Student: The target is a CbrC family protein from the Streptomyces violaceusniger group: MSASLPLSRYHPDSLARWSIRAATETCACCKCNTGWIYTATFYTAYEVNGRFCPWCIADGSAAERFAGEFTDSYGLDGVSEDVLHEVTRCTLGFDAWQDPHWFVHCKDAAAFIGEVGSTELAAHAEALDQLRTDMRLDGWHHGSQLEHFLTHLGGGATAMLFRCTVCGAHLAYADAS

The starting minibinder is: MKEIKKPVIVQPKRGDKELTVSFPPGATAEAVRHPITGRIEYIVYSKDGTSRAPVLRSMFEDLLER

Here is the predicted structure of the unmutated complex.
Amino acid sequence: MSASLPLSRYHPDSLARWSIRAATETCACCKCNTGWIYTATFYTAYEVNGRFCPWCIADGSAAERFAGEFTDSYGLDGVSEDVLHEVTRCTLGFDAWQDPHWFVHCKDAAAFIGEVGSTELAAHAEALDQLRTDMRLDGWHHGSQLEHFLTHLGGGATAMLFRCTVCGAHLAYADAS
Amino acid sequence: MKEIKKPVIVQPKRGDKELTVSFPPGATAEAVRHPITGRIEYIVYSKDGTSRAPVLRSMFEDLLER
């Protein structure tokens, strides 16, 4: 099954399945029964009757035809217009509670790896340190409150884990309902 | 909260079911800090108060333009 899904630099194949499901309904874009339907968010000003298959997302036709985006362009400063277009219009989004946020690192977009808890995040010390630093600068959690939050990810809040497509460094941000 | 000037349609995830929510002009929108993560989120609310959905920051600014 996975051999037929589109390849994605910014949302690798094995992780993209969390944003799609096997389905028998037709794609709202190509009108074909492709066997898969994207189940995460899409944002547009125009009526869409149904959901898209991964292939119409990957080739950009769904975003173009329905004038929409899967991911916010804010936070993608410093990448080329081609990368911006690829991430926001041609890359499967991911299942998140808050609006999806994408990382830039080494002048390219990072790849979404998955939604993880504190145990998995601790195995990526660079991402945990970066998340801690970002949240300290933001000022919302302080001292022991921040450490308690970071060590309890996986319940009401989780980390969205990314990997730099250039250097391989991991990055994360927190997501909650 | 400010009244939106352009429509927005959101296909949010909700468990195993797809849910499409339409917000015509006359709905309202606001920017708020998420109480758990502290990140700013941009939310539209239906006029009758029965629906809400997050939207992209880039769309939030556009929804309020004339």
């Amino acid at each position: 099954m996975s051999a037929s899904l589109p390849l994605s630099r910014y949302h690798p194949d094995s992780l993209a399945r969390w944003s799609i499901r096997a389905a028998t309904e037709t794609c709202a874009c190509c009108k074909c029964n492709t066997g898969w339907i994207y189940t995460a968010t899409f944002y547009t000003a125009y009526e869409v009757n149904g959901r898209f298959c991964p292939w119409c997302i990957a080739d950009g036709s769904a975003a173009e035809r329905f004038a929409g985006e899967f991911t916010d362009s804010y936070g993608l400063d410093g990448v080329s217009e081609d990368v911006l277009h690829e991430v926001t219009r041609c890359t499967l989004g991911f299942d998140a509670w808050q609006d999806p946020h994408w990382f830039v690192h080494c002048k390219d977009a990072a790849a979404f790896i998955g939604e993880v808890g504190s145990t998995e995040l601790a195995a990526h010390a660079e991402a945990l340190d970066q998340l801690r630093t970002d949240m300290r600068l933001d000022g919302w959690h302080h001292g022991s409150q921040l450490e308690h939050f970071l060590t309890h990810l996986g319940g009401g809040a989780t980390a969205m884990l990314f990997r730099c497509t250039v250097c391989g460094a991991h990055l994360a941000y927190a997501d909650a309902s | 909260m400010k009244e939106i000037k352009k429509p927005v349609i959101v296909q949010p995830k909700r468990g195993d079911k797809e849910l499409t929510v339409s917000f015509p002009p006359g709905a309202t929108a606001e920017a708020v800090r998420h109480p758990i993560t502290g990140r700013i989120e941009y939310i539209v609310y239906s006029k009758d108060g029965t629906s809400r959905a997050p939207v992209l920051r880039s769309m939030f600014e556009d929804l309020l333009e004339r």

Tutor: All structures and binding outcomes here are computer predictions, not measurements.

Student: What does p.Ile9Val do to the binder?

Tutor: Predicted binding is stronger, and this becomes the baseline. Binder position 9, in strand 2, keeps its backbone hydrogen bond with target Thr44. Isoleucine lay against the target's Tyr46 and Glu47, while valine lies against Thr44 and Tyr46. The shorter branched side chain may fit this strand pairing more comfortably.

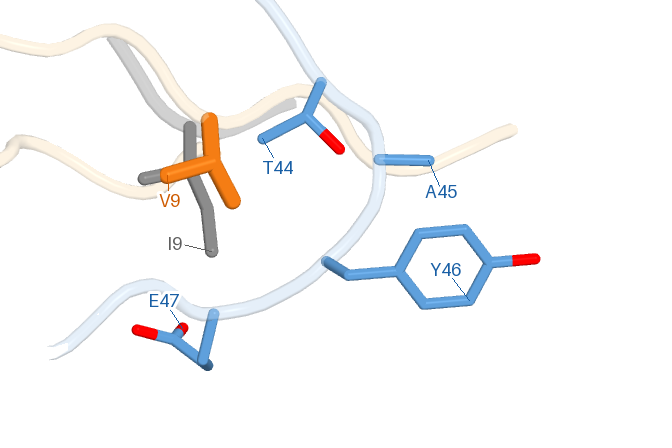
p.Ile9Val near target Thr44, Tyr46 and Glu47, with the old side chain gray, the new one orange and target residues blue. Only one of the repeated predictions is pictured each time, with dashes for its possible hydrogen bonds; the text counts only contacts that most of the models share.

Student: How about p.Ser22Ala, p.His34Tyr and p.Arg39Asn together?

Tutor: Predicted binding is much weaker, and the binder cannot be placed reliably. In the baseline, its Ser22 hydrogen-bonds to target Glu47, His34 to the backbone of target Ala176 and Ser177, and Arg39 forms a salt bridge with target Asp175. Alanine lacks the hydroxyl, tyrosine is bulkier and asparagine is short and neutral, so any could contribute.

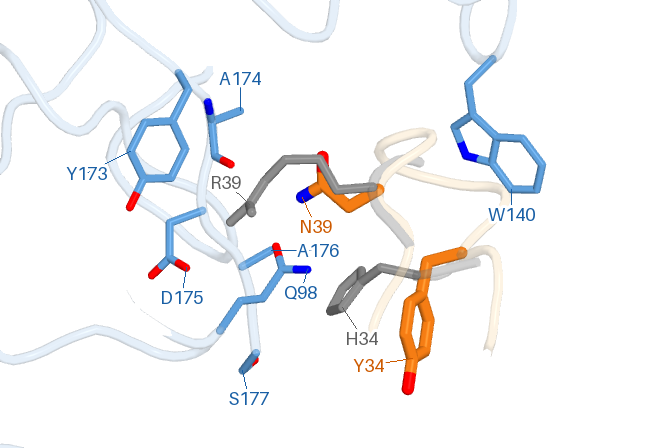
p.Arg39Asn and p.His34Tyr laid onto the baseline pose, near target Gln98, Asp175, Ala176 and Ser177.

Student: And p.Arg39Glu with p.Glu41Asp and p.Ser58Ala?

Tutor: This design scores far below the baseline, again without a dependable pose. The binder's Arg39 and Glu41, in strand 5, both hydrogen-bonded to target Gln98, and its Ser58, in the helix, to target Asp72. Putting a negative charge beside target Asp175 is a plausible problem, but the edits cannot be separated.

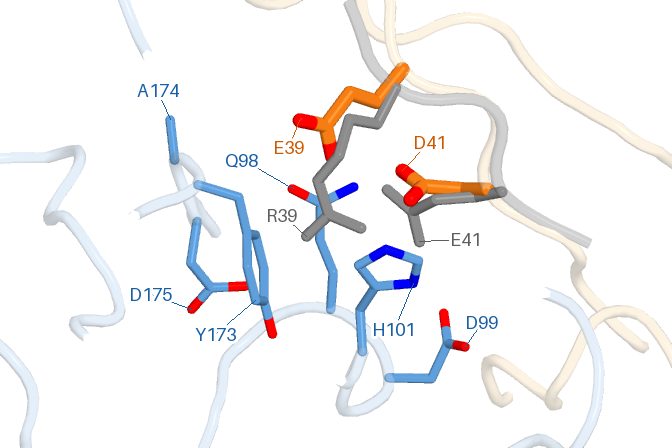
p.Arg39Glu and p.Glu41Asp laid onto the baseline pose, near target Gln98, Asp99 and Asp175.

Student: What happens with p.Gln11Asp?

Tutor: It is predicted to be very harmful. The binder's Gln11, in strand 2, pairs backbone to backbone with target Phe42, rests against it and hydrogen-bonds to the Gly50 backbone. Aspartate touches target Thr41 and bonds to the Phe42 backbone, but loses the original pairing and the Gly50 link. A short, charged side chain seems to unsettle the strand.

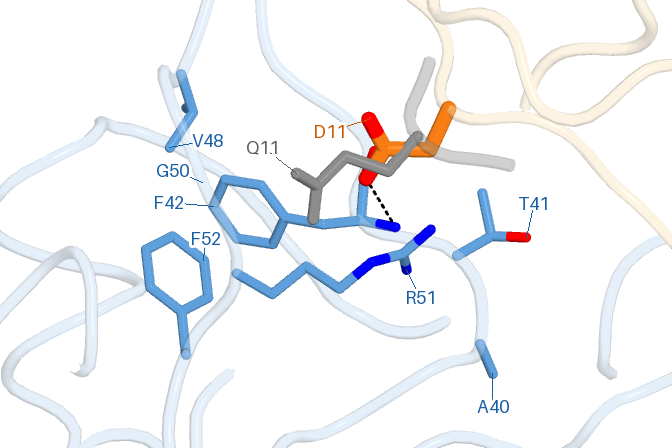
p.Gln11Asp near target Thr41, Phe42 and Gly50.

Student: What about p.Lys13Leu, p.Thr37Ser and p.Glu41Leu?

Tutor: Predicted binding is reduced. Serine at binder loop position 37 keeps the hydrogen bond to target Gln98 but loses threonine's fit against Ala174, Asp175 and Ala176, perhaps for want of a methyl group. The binder's Leu41 touches target Gln98 without glutamate's hydrogen bond, and Leu13 loses lysine's faint contacts. Each edit's share is unknown.

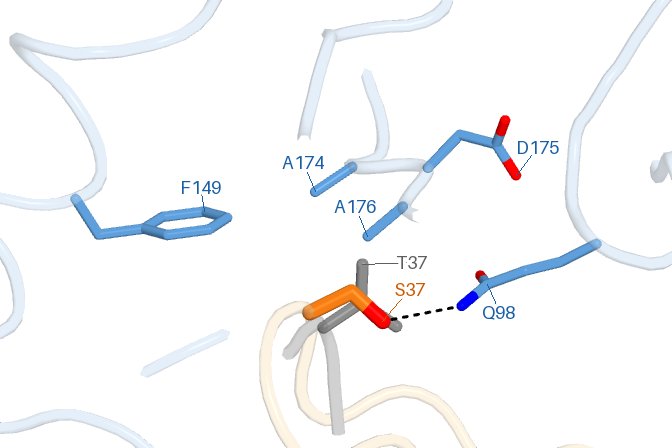
p.Thr37Ser near target Gln98, Ala174, Asp175 and Ala176.

Student: How does p.Arg33Tyr fare?

Tutor: It is computed to be strongly unfavorable. The binder's Arg33, in strand 4, forms a salt bridge with target Asp138 and leans on Trp140. Tyrosine makes no lasting contact, and binder Arg39 also loses its bridge to target Asp175. A neutral ring apparently cannot replace a long, positive side chain here.

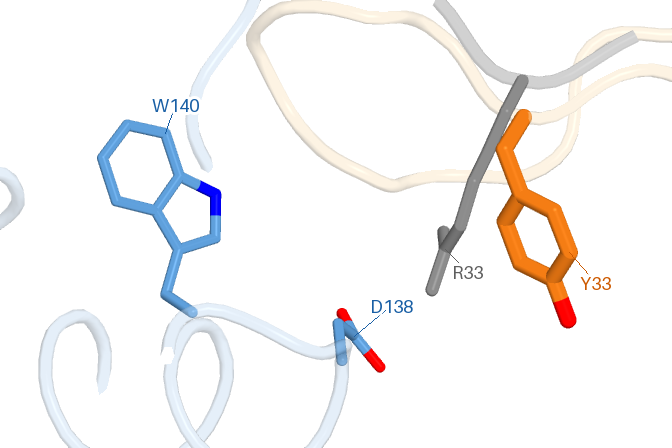
p.Arg33Tyr near target Asp138 and Trp140.

Student: And p.Thr37Val?

Tutor: Predicted binding is weaker. Valine has threonine's shape and still touches target Ala174 and Asp175, but without a hydroxyl it cannot hydrogen-bond to target Gln98. The nearby bridge from binder Arg33 to target Asp138 goes too. The hydroxyl may help hold this loop in position.

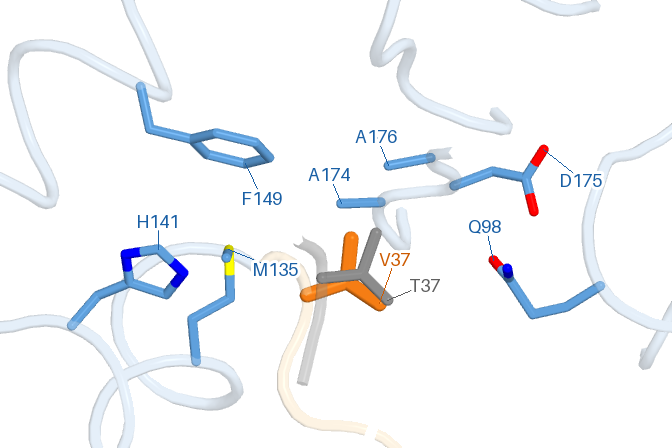
p.Thr37Val near target Gln98, Ala174, Asp175 and Ala176.

Student: What does p.Leu56Trp do?

Tutor: It scores below the baseline. Leucine, in the binder loop before the helix, sits against target Tyr43, Thr71 and Asp72. Tryptophan keeps these and spreads to others, including Glu69, Phe70 and Asp99, but binder Val9 loses its pairing with target Thr44. The large ring may gain local contact by dislodging the strand.

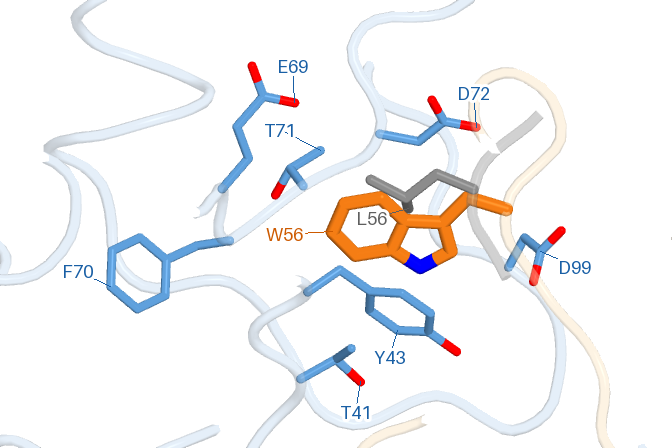
p.Leu56Trp near target Tyr43, Glu69, Phe70, Thr71 and Asp72.

Student: How about p.Gln11Ser, p.Arg33Lys and p.Thr37Ala?

Tutor: Together they are predicted to be harmful. The binder's Ser11 keeps the backbone pairing with target Phe42 but no longer reaches Gly50. Its Lys33 bonds to the backbone of target Asp138 instead of forming a salt bridge, and Ala37 loses the hydrogen bond to target Gln98. Each shorter side chain gives something up, so none can be singled out.

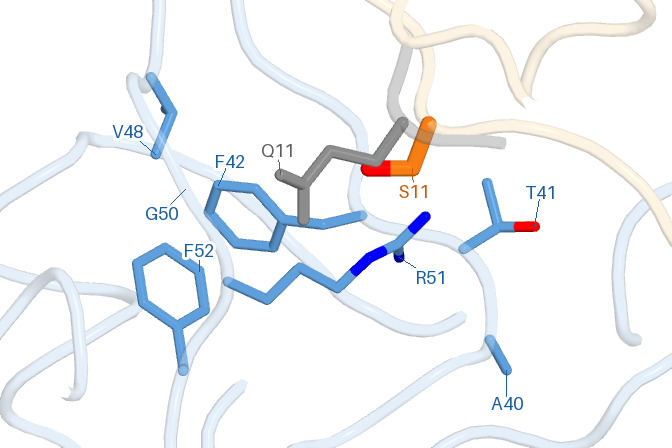
p.Gln11Ser near target Phe42, Gly50 and Arg51.

Student: What about p.Lys5Tyr, p.Lys13Arg and p.Arg66Glu?

Tutor: Predicted binding is improved, making this the baseline. Lysine at binder position 13, in strand 2, only grazed the target, whereas arginine rests on target Trp97 and hydrogen-bonds to its backbone. Arginine's flat, charged tip suits such a spot. Binder loop positions 5 and 66 make no lasting contact before or after, so Arg13 is the likeliest contributor, though it is not isolated.

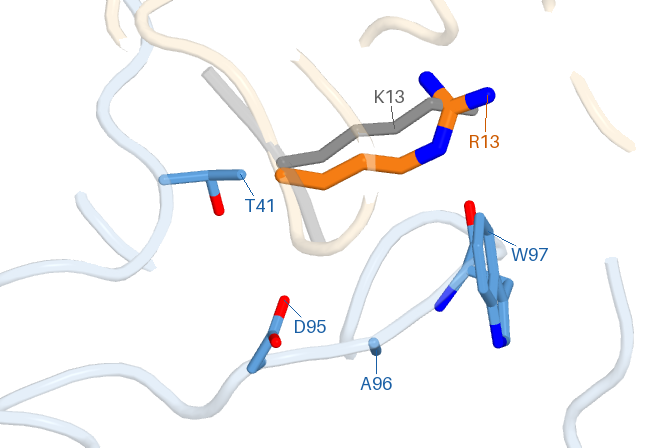
p.Lys13Arg near target Asp95, Ala96 and Trp97.

Student: And p.Val9Leu, p.Arg33Lys and p.Arg39Lys?

Tutor: The combination is computed to be highly unfavorable. The binder's Leu9 stays paired with target Thr44 but trades Tyr46 for Glu47. Its Lys33 again reaches only the backbone of target Asp138. Lys39 bridges to that aspartate, abandoning arginine's bonds to target Gln98, His101, Ala174 and Asp175. Positive charge alone may not replace arginine's hydrogen-bonding network, although the leucine could also matter.

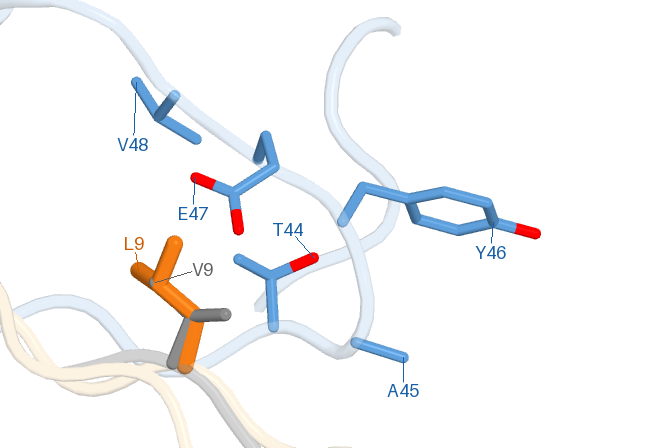
p.Val9Leu near target Thr44, Tyr46 and Glu47.

Student: What happens with p.Met59Leu?

Tutor: Predicted binding is reduced. Methionine in the binder's helix lies against target Tyr43, which leucine hardly reaches. Both are hydrophobic, but the longer, more flexible methionine probably settles against the ring more easily.

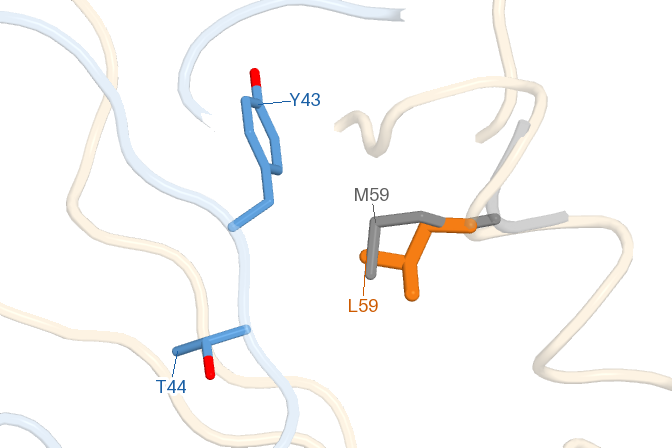
p.Met59Leu near target Tyr43 and Thr44.

Student: And p.Val10Asn?

Tutor: It scores far below the baseline. The binder's Val10, in strand 2, also rests on target Tyr43, while asparagine makes no stable contact. The neighboring binder residues 11 and 12 lose contacts with target Arg51. Valine is nonpolar and favors strands, so asparagine may cost both the ring contact and the strand's shape.

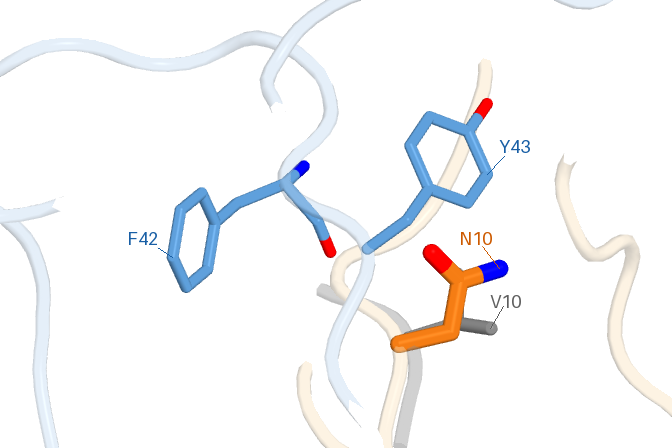
p.Val10Asn near target Phe42 and Tyr43.

Student: What about p.Pro12Val, p.Ile40Met and p.Val55Glu?

Tutor: Predicted binding is much weaker, with no trustworthy pose. The binder's Pro12, in strand 2, made a backbone hydrogen bond to target Arg51, while its Ile40 and Val55 only brushed target Asp99. Glu55 might be repelled by that aspartate, or the binder's fold might suffer, but the contacts do not identify a cause.

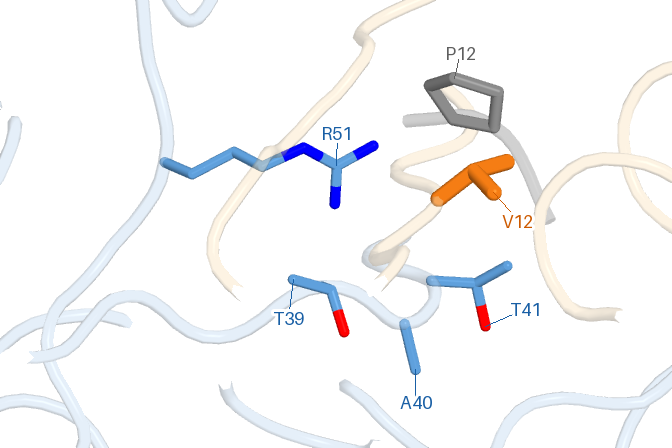
p.Pro12Val laid onto the baseline pose, near target Thr39, Thr41 and Arg51.

Student: How does p.Pro12Met fare?

Tutor: Predicted binding is much stronger, and this is the new baseline. Methionine loses proline's backbone bond to target Arg51 and only skims the surface, so its own contacts do not explain the gain. However, binder Arg13 now hydrogen-bonds to target Thr39 and the Trp18 backbone, and binder Pro7 meets target Ala45. Methionine may let the strand settle differently. Since the valine design also removed proline, that removal is no guarantee.

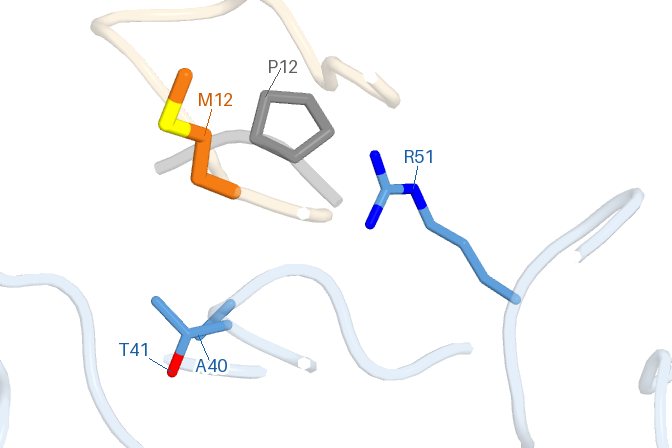
p.Pro12Met near target Ala40, Thr41 and Arg51.

Student: And p.Gln11Arg, p.Pro54Val and p.Val55Pro?

Tutor: These are predicted to be very harmful, leaving the binder's placement uncertain. Its Gln11 lay against target Phe42 and Arg51, where another arginine could be repelled. Binder positions 54 and 55 had only glancing contacts, including with target Tyr43, but moving a proline could reshape the backbone leading to Leu56. Either explanation is possible.

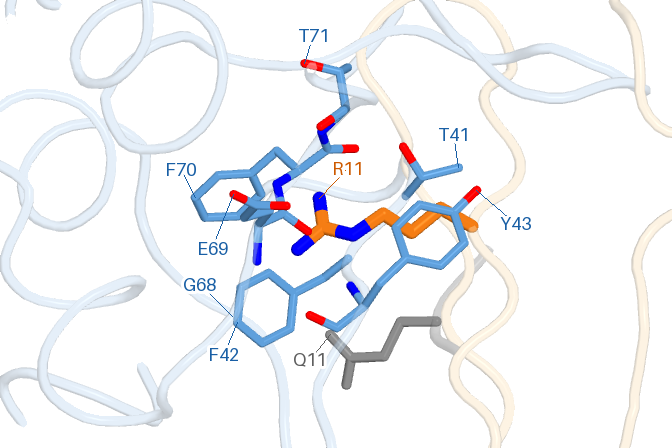
p.Gln11Arg laid onto the baseline pose, near target Phe42, Tyr43 and Glu69.

Student: What does p.Gly38Trp do?

Tutor: Predicted binding is essentially unchanged, so the baseline stays. Glycine, in binder strand 5, scarcely met the target. Tryptophan covers target Asp138, Gly139 and Trp140 and bonds to the Asp138 backbone, but binder Arg33 loses its contacts with Asp138 and Trp140. The gains and losses seem to cancel.

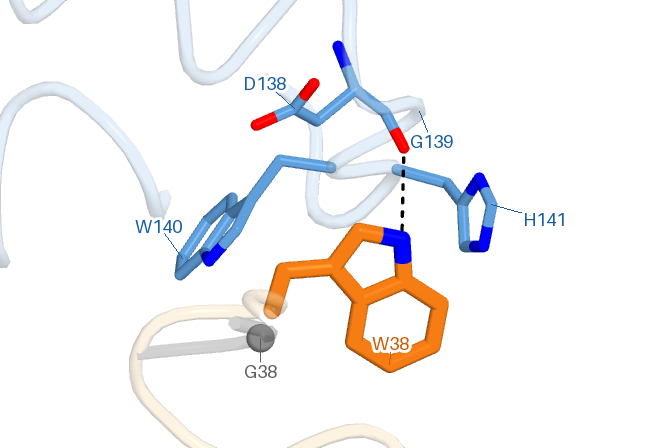
p.Gly38Trp near target Asp138, Gly139 and Trp140.

Student: Which design is best overall?

Tutor: The one carrying p.Lys5Tyr, p.Ile9Val, p.Pro12Met, p.Lys13Arg and p.Arg66Glu. It has a confidently modelled interface and much stronger predicted binding than the start. Its sequence is: MKEIYKPVVVQMRRGDKELTVSFPPGATAEAVRHPITGRIEYIVYSKDGTSRAPVLRSMFEDLLEE

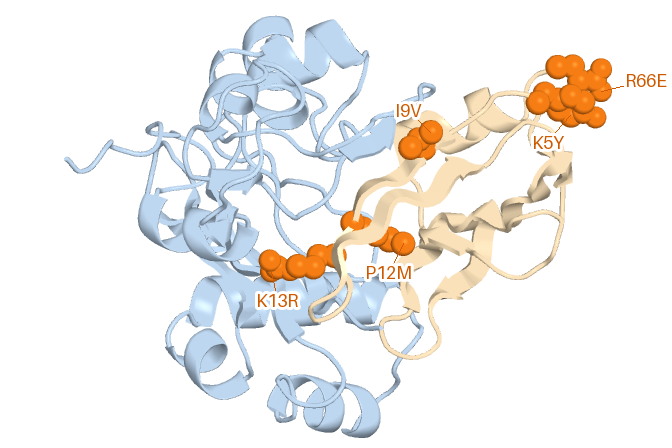
The final complex, with the target pale blue, the binder pale orange and side chains that differ from the start as orange spheres.

Student: What does this target want from a binder?

Tutor: The predictions favor a strand paired with target Phe42 and Thr44, with compact valines at binder positions 9 and 10 and glutamine at 11 reaching target Gly50. They prefer methionine to proline at binder position 12, and the best design places Arg13 by target Thr39 and Asp95. Target Tyr43 suits nonpolar partners, namely the binder's Val10, Leu56 and Met59, while the binder's Arg57 and Ser58 hydrogen-bond to target Asp72.

Elsewhere, they favor arginines at binder positions 33 and 39 facing target Asp138 and Asp175, and threonine at 37 offering a hydroxyl to target Gln98, with binder His34 alongside. The evidence for Arg39 and His34 comes only from combined edits. The predictions argue against aspartate at binder position 11, asparagine at 10, tyrosine at 33, valine at 37 and leucine at 59. Nor do they reward tryptophan at 38 or 56, where new contacts come at the expense of existing ones.